# A minibinder against a CBS domain-containing protein

Target, a CBS domain-containing protein: MPESPYRVSDVMTHTVVAVGSEASFKEIVALLDEWKVSALPVLAGEGRVVGVVSEADLLLKEEFRDTEQGDLADRVKAGAVTAGELMSAPAVTVHADASLAEAARIMARRHVKRLPVVDGVGLLQGVVSRSDLLKVFLRSDEEIAEEIRGSVLGQLPFTEPLSVSVTEGVVTLGGALPDRALVPVLARAVRAVEGVVDIRLDLTHR

Starting minibinder: MFEDFKLEGEFLDEEDLKKFRELFKKLLKKFGDVPVKYSKTPDKQTATFYDENGNILVVLMARKKERR

Co-folded model of the target and the binder:
Amino acid sequence: MPESPYRVSDVMTHTVVAVGSEASFKEIVALLDEWKVSALPVLAGEGRVVGVVSEADLLLKEEFRDTEQGDLADRVKAGAVTAGELMSAPAVTVHADASLAEAARIMARRHVKRLPVVDGVGLLQGVVSRSDLLKVFLRSDEEIAEEIRGSVLGQLPFTEPLSVSVTEGVVTLGGALPDRALVPVLARAVRAVEGVVDIRLDLTHR
Amino acid sequence: MFEDFKLEGEFLDEEDLKKFRELFKKLLKKFGDVPVKYSKTPDKQTATFYDENGNILVVLMARKKERR
């Protein structure tokens, strides 16, 4: 499999709040407000993502409270409505190994701004948002290249001038290193630069 | 206990870490005596709040940022 230059796991938010299916309306509202997000993943017992509960789902509950009609209105008033009852299911998710283009396509087609990120068995790995995707695309390739030249290469006192080119977040380093033991260190440092998707090494040892 | 659930490693930014810690503290106060399970692996740290029936209420998860 050719490595995609963009993977969801590279850009996703790694600090995630989720709820269980038994979480109450009140708990969901508080978490959305405190965490400043429009939706939360809903997890089943072993941590598998089964749904998403959103501000839109909560607006529906407020309509029922205003009408004060029927059994559902009584349950909302008593605080008996849970994430499992409010959530959109099945969850619209994306795999951690998916491309950014796939994530963007899902967001556009499903009209969502945020996706739970899952592994092959459906366990939560993170959350990816439209803004996470945009951060990568908003840094110009020249901004990335300048950071690599200054912050990464400038800290290697034995480096001969290396060429740096960046295209769509893919960094190509060319030239010669005095010590090939620097290659793993250099590659790791370049990959740590925000906006870098992948690295290509066209290096020789002299 | 809050000190024992220390977020270690590199994360997206310090403001997210501050918000994460504040939320954790608020949840501890809110839920009080409910069971909390802590998990720490090389790539993530998780705190899970359960109800008395063993159902998940809230999960706080921080994963270390990995770059390729």

All structures and binding effects described here were computed rather than measured.

## The binder's third strand and its surroundings

Together, L57G, A62F, E66D and R68K made predicted binding far worse, so the starting design remained the incumbent. Binder L57 had hydrogen-bonded to target G20, backbone to backbone, and rested against A23, while binder R68 had formed a salt bridge with target D10. Glycine may have loosened the strand, but no reliable complex emerged to separate the swaps.

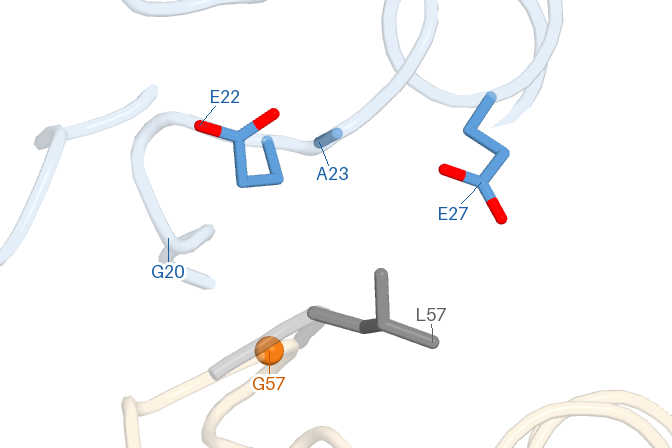
L57G near target G20, E22, A23 and E27, with the old side chain gray, the new one orange and target residues blue. In every panel, a dashed line is a polar contact in that particular model; the text follows the consensus of the predictions, so the two can differ.

The combination of L12H, F31Y, V58E and M61L seemed to hurt predicted binding badly. Binder V58 had touched target L31, and binder M61 had lain against target V16, L124 and Q125. A charge beside a leucine was a plausible cost, although the new binder could not be placed with confidence.

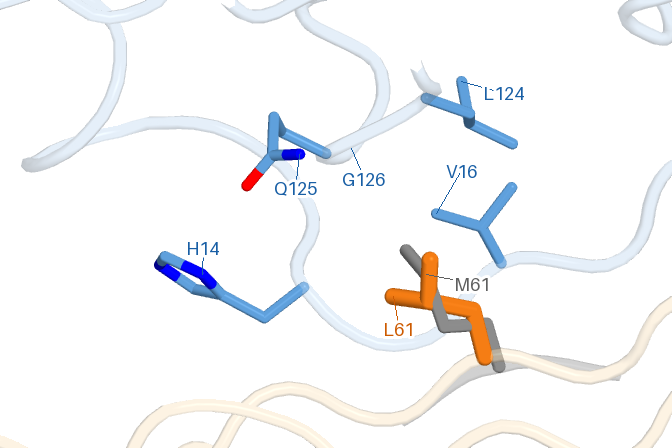
M61L with target H14, V16, L124, Q125 and G126.

Under L12A and L57F, predicted affinity went down. Binder position 12 only grazed the target in either form. F57 kept the backbone bond to target G20, but its side chain met E27 instead of A23, suggesting that the ring fitted this spot less well than leucine.

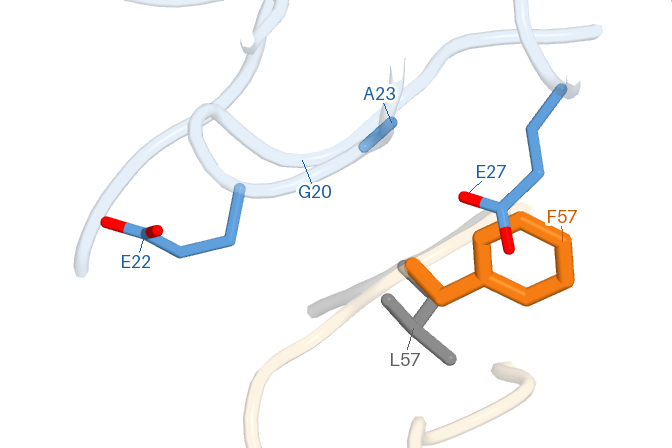
L57F with target G20, E22, A23 and E27.

With N55V, L60A, R63Y and R68L swapped in, the design ended up a far weaker binder in the prediction. Binder L60 had touched target V17, R63 had hydrogen-bonded to target H14 and Q125, and R68 had paired with target D10. Trimming a nonpolar side chain while removing both arginines probably cost too much, though the new contacts were uncertain.

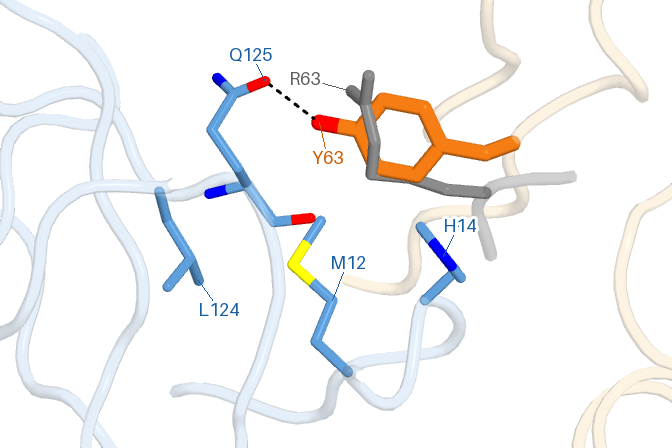
R63Y with target M12, H14, L124 and Q125.

## Where the helix and strand meet the target

On its own, L27M made the design bind worse in the prediction. L27, in the binder's first helix, had only brushed target L31, whereas methionine settled against it. The fuller contact did not explain the loss.

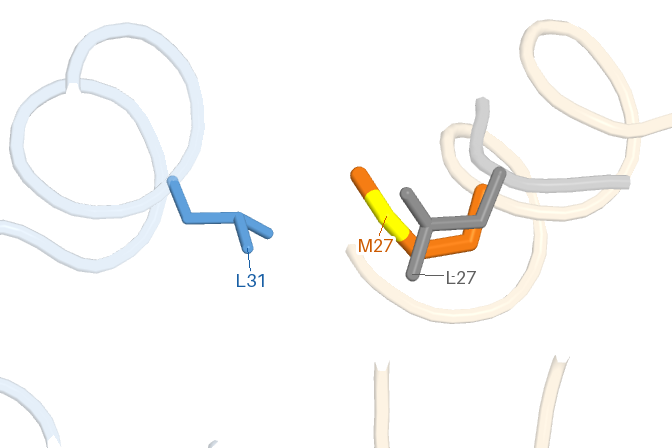
L27M beside target L31.

The K30V swap seemed to help predicted binding, and this design became the incumbent. Binder K30 had made no lasting contact, while valine lay against target A30 and L31. A compact nonpolar side chain probably suited that patch better than a flexible, charged one. Elsewhere, binder K19 gained contact with target T15, and binder K26 and L27 with target W35, while V58 and L60 on the binder's strand lost contacts.

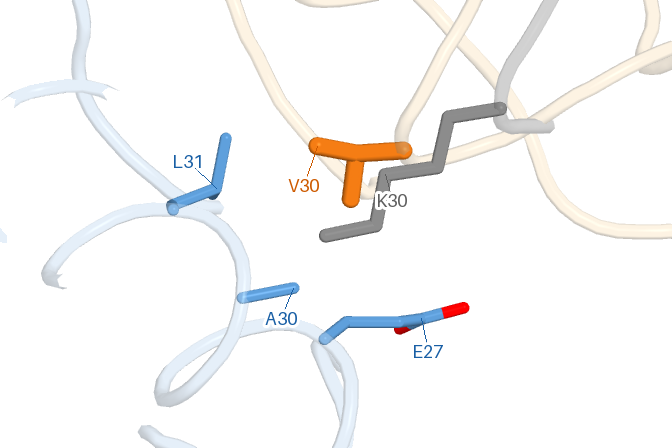
K30V with target E27, A30 and L31, the old binder laid onto the new pose.

Under L27V, N55H, L57V and V59M, computed affinity fell far below the incumbent's. The binder's strand kept its backbone bonds to target G20 and A18, and M59 met target L43 as valine had. However, binder positions 26 and 27 both lost target W35, which may have outweighed a new salt bridge from K26 to target E34.

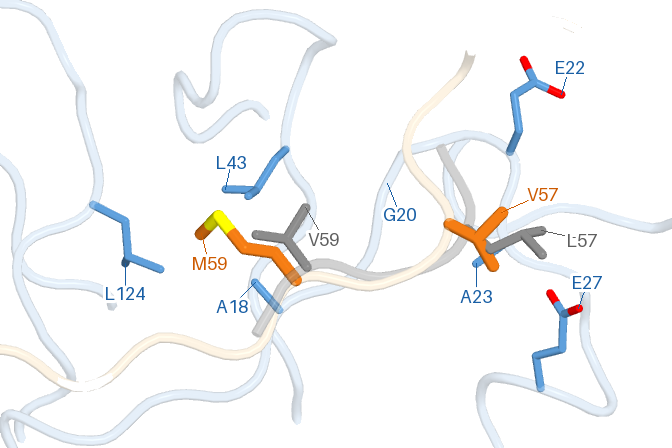
V59M and L57V with target A18, G20, E22, A23, E27, L43 and L124.

Swapping in K26M and F31R gave a stronger predicted binder, and both were carried forward with V30. The binder shifted, and its position 26 moved from target E34 and W35 to E27. Where F31 had leaned on target E27 and L31, arginine formed a salt bridge with E27 and a hydrogen bond to the backbone of target E22. A positive charge plausibly suited this acidic spot, but the gain belonged to the pair.

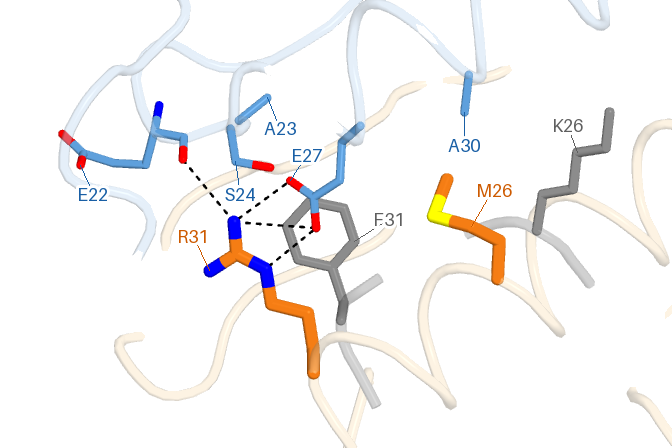
F31R and K26M with target E22, A23, S24, E27 and A30, the old binder laid onto the new pose.

## The loops and the ends of the strand

M26S, D51K, I56T and K64E together made modelled binding far worse. Binder M26 had contacted target E27, and I56 had contacted target G45, while the other two positions were peripheral. Replacing nonpolar side chains with smaller polar ones may have weakened those contacts, but there was no dependable pose to check.

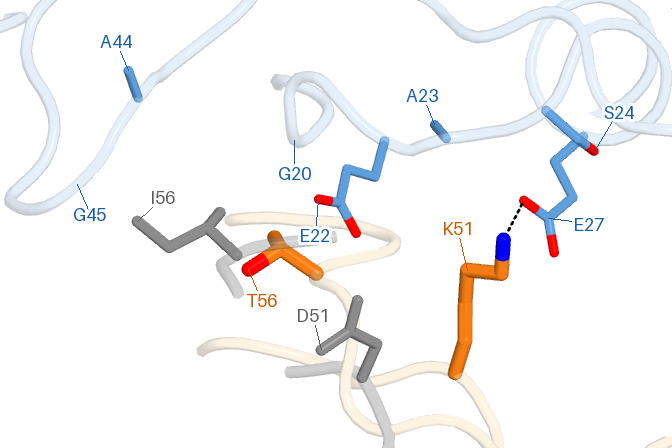
I56T and D51K with target G20, E22, A23, S24, E27, A44 and G45.

The set F11E, K19L, I56L and R63K appeared to hurt predicted binding. Binder L56 still touched target G45, and L19 kept target W35 but lost E34. Binder R63 had touched target M12 and hydrogen-bonded to the backbones of H14 and Q125, whereas lysine merely rested on H14. Those lost bonds were a possible cause, despite the conserved charge.

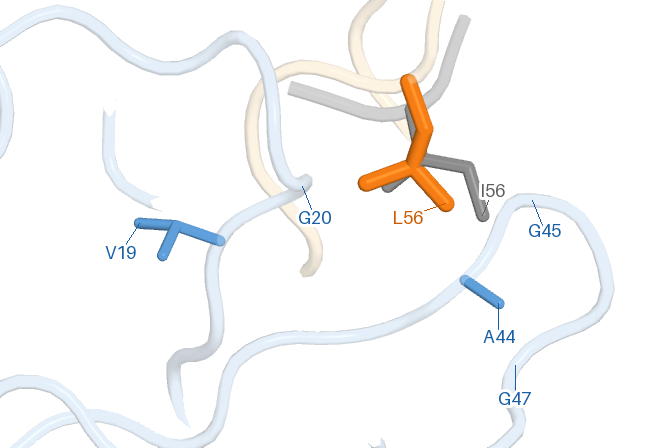
I56L with target V19, G20, A44, G45 and G47.

Under A62L, predicted affinity held about steady, and the swap was not kept. Binder A62 had skimmed target H14 and T15. Leucine made fuller contact with T15, as did binder D16, so there appeared to be room for a larger side chain but little reward.

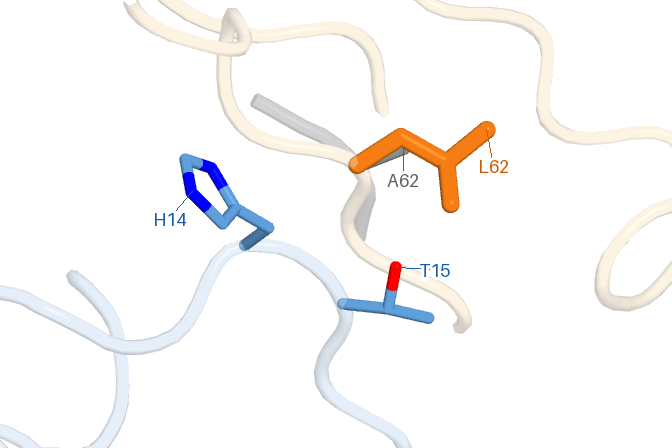
A62L with target H14 and T15.

With K19I, M26R, L57M and R63L, the design came out a much weaker predicted binder. Binder R26 met target E34 instead of E27, and M57 met target E27 instead of A23. Binder L63 kept the backbone bond to target H14, but the hydrogen bond to Q125 disappeared. Preserving the strand pairing was apparently not enough when the side chains changed.

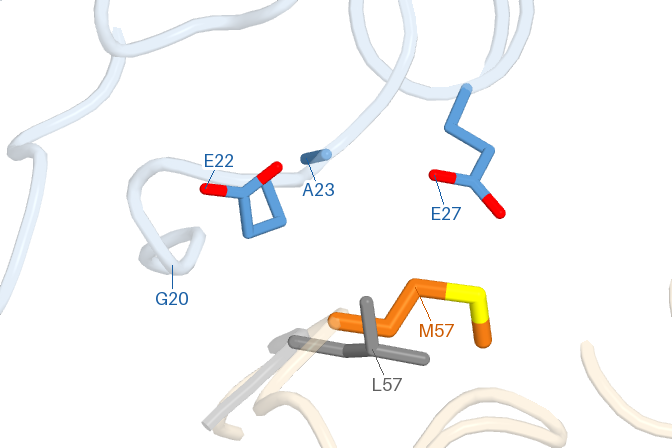
L57M with target G20, E22, A23 and E27.

## Around target E22 and E27

R31Q and N55D made the design bind far worse in the prediction. Binder Q31 lost arginine's bonds to target E22 and E27, while D55, like the asparagine before it, only grazed E22. Removing a positive charge and adding a negative one near these glutamates may have caused repulsion.

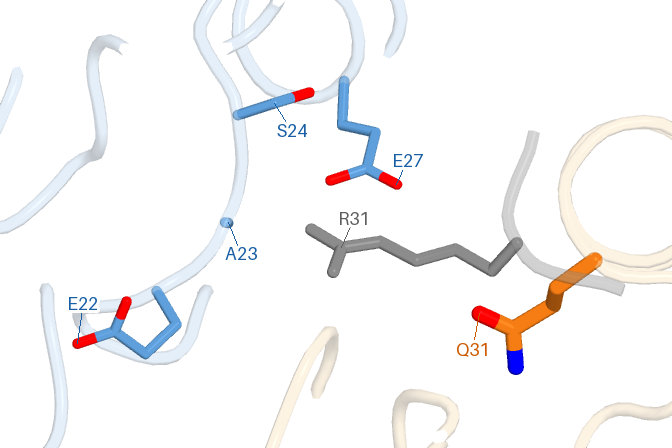
R31Q with target E22, A23, S24 and E27.

The R31T swap alone seemed to do little to predicted binding, and the incumbent stayed. Threonine also gave up the bonds to target E22 and E27, but the binder shifted, bringing its K19 and F20 onto target T15 and its L23 onto target V17. The salt bridge therefore looked dispensable, and its loss alone was unlikely to explain the previous result.

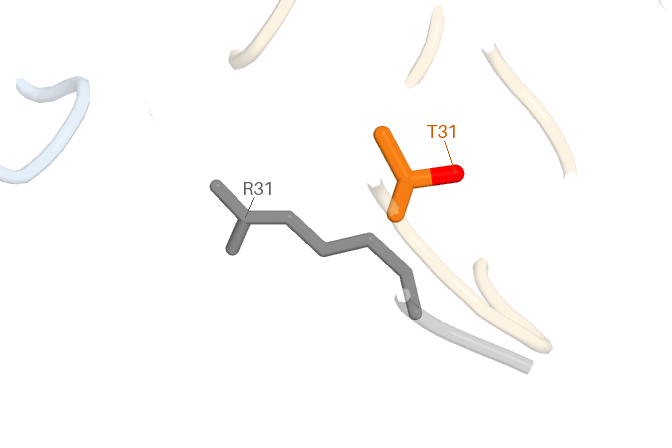
R31T, the old binder laid onto the new pose, with no target residue close enough to draw.

## The target's strand, helix and nearby loops

Under I56Q, L57N, V58W and M61F, expected affinity dropped sharply. The old binder residues had touched target G45, A23, L31 and the L124–Q125 pair, respectively. Added polarity at the first two positions or added bulk at the others could have spoiled the fit, but the complex was too uncertain to tell.

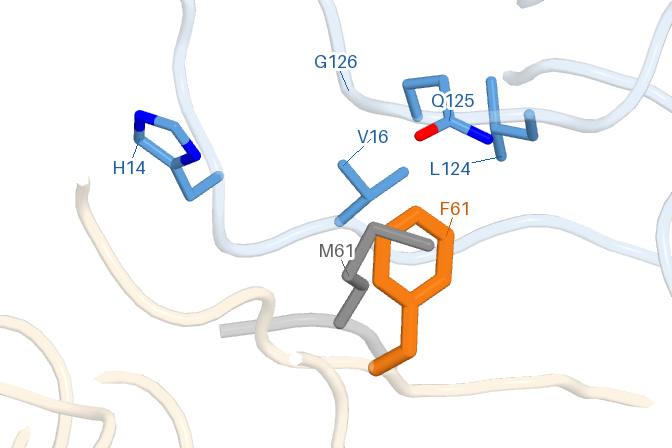
M61F with target H14, V16, L124, Q125 and G126.

Swapping in K19L, L23T, K44I and I56L produced a stronger predicted binder and a new incumbent. Binder L23 had rested on target L31, whereas threonine hydrogen-bonded to E34 and W35, as suits a hydroxyl that can both donate and accept. The other swapped positions kept their contacts. Binder F11 also gained a hydrogen bond to target H14, and binder D16 and F20 reached target T15. T23 was a plausible contributor but was never tested alone. K19L and I56L had earlier appeared in a losing design, which showed how little a group's result says about each member.

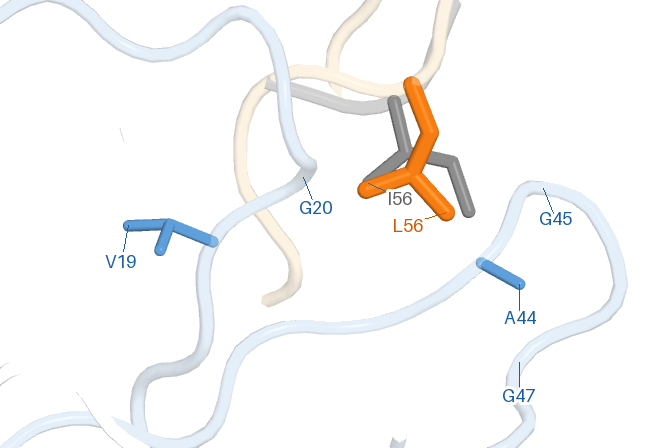
I56L with target V19, G20, A44, G45 and G47.

D16T, F20H, L56V and L57F made computed binding far worse. Binder D16 and F20 had touched target T15, with F20 also against W35, while binder L56 and L57 had met target G45 and A23. Disturbing helix and strand together was a likely cause, though no trustworthy pose was obtained.

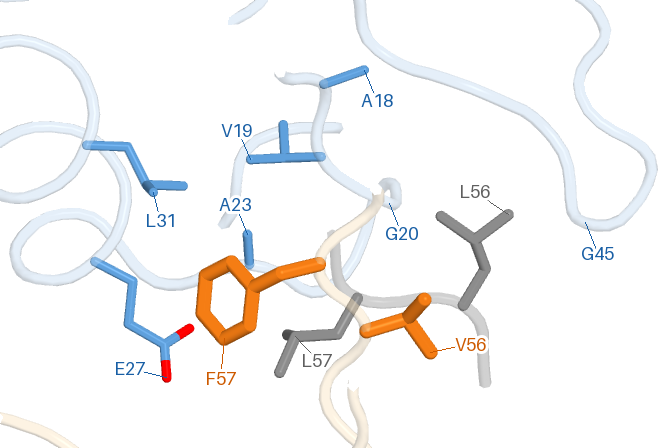
L57F and L56V with target A18, V19, G20, A23, E27, L31 and G45.

The K65N swap seemed to leave predicted binding about the same and was not adopted. Binder K65 had lain against target H14, which asparagine scarcely reached, suggesting that this loop contact contributed little.

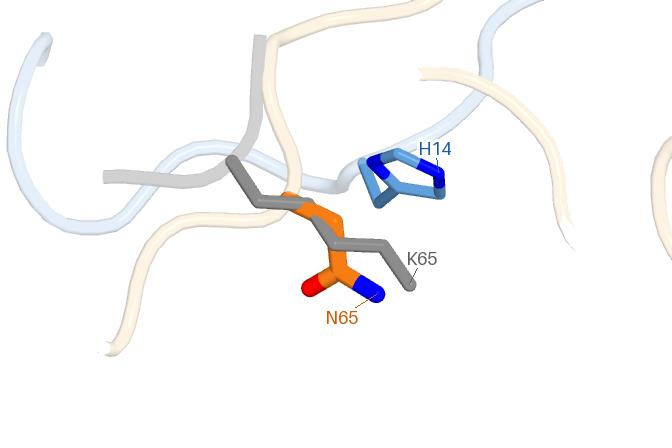
K65N beside target H14.

## The whole interface

The best design carried K19L, L23T, K26M, K30V, F31R, K44I and I56L, and was predicted to bind far better than the start, with a confidently modelled interface.

Its sequence: MFEDFKLEGEFLDEEDLKLFRETFKMLLKVRGDVPVKYSKTPDIQTATFYDENGNLLVVLMARKKERR

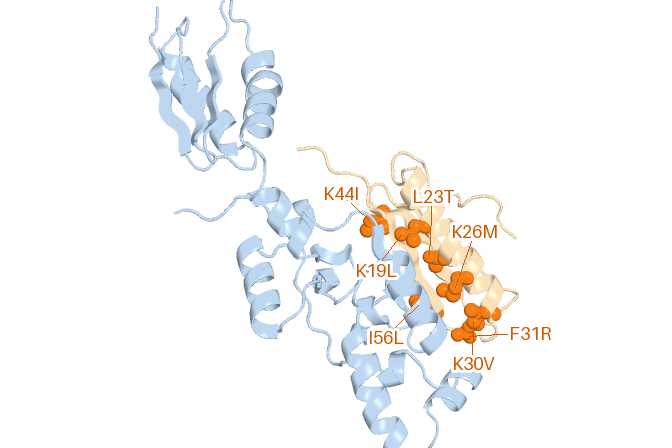
The whole final complex, with the target pale blue, the binder pale orange and side chains that differ from the start as orange spheres.

The predictions favored a binder strand whose positions 57, 59, 61 and 63 paired with the backbone of target G20, A18, V16 and H14. Nonpolar side chains accompanied that pairing: L57 against target A23, V59 against L43, L60 against V17 and W35, and M61 against L124 and Q125. Binder R63 added a hydrogen bond to target Q125.

On the binder's helix, they favored nonpolar L19 and F20 near target W35, a small hydroxyl side chain at 23 for target E34 and W35, and nonpolar M26 and V30 facing the target's E27–L31 stretch. Of these, only V30 showed a benefit in isolation. Binder R31 complemented target E27, although threonine served about as well.

The predictions disfavored methionine at binder position 27, and Q31 combined with an acidic D55 near the target's glutamates. Every design that replaced binder L57, V58, M61 or R63 also lost ground. Those swaps always came with others, but the predictions favored leaving these strand residues intact.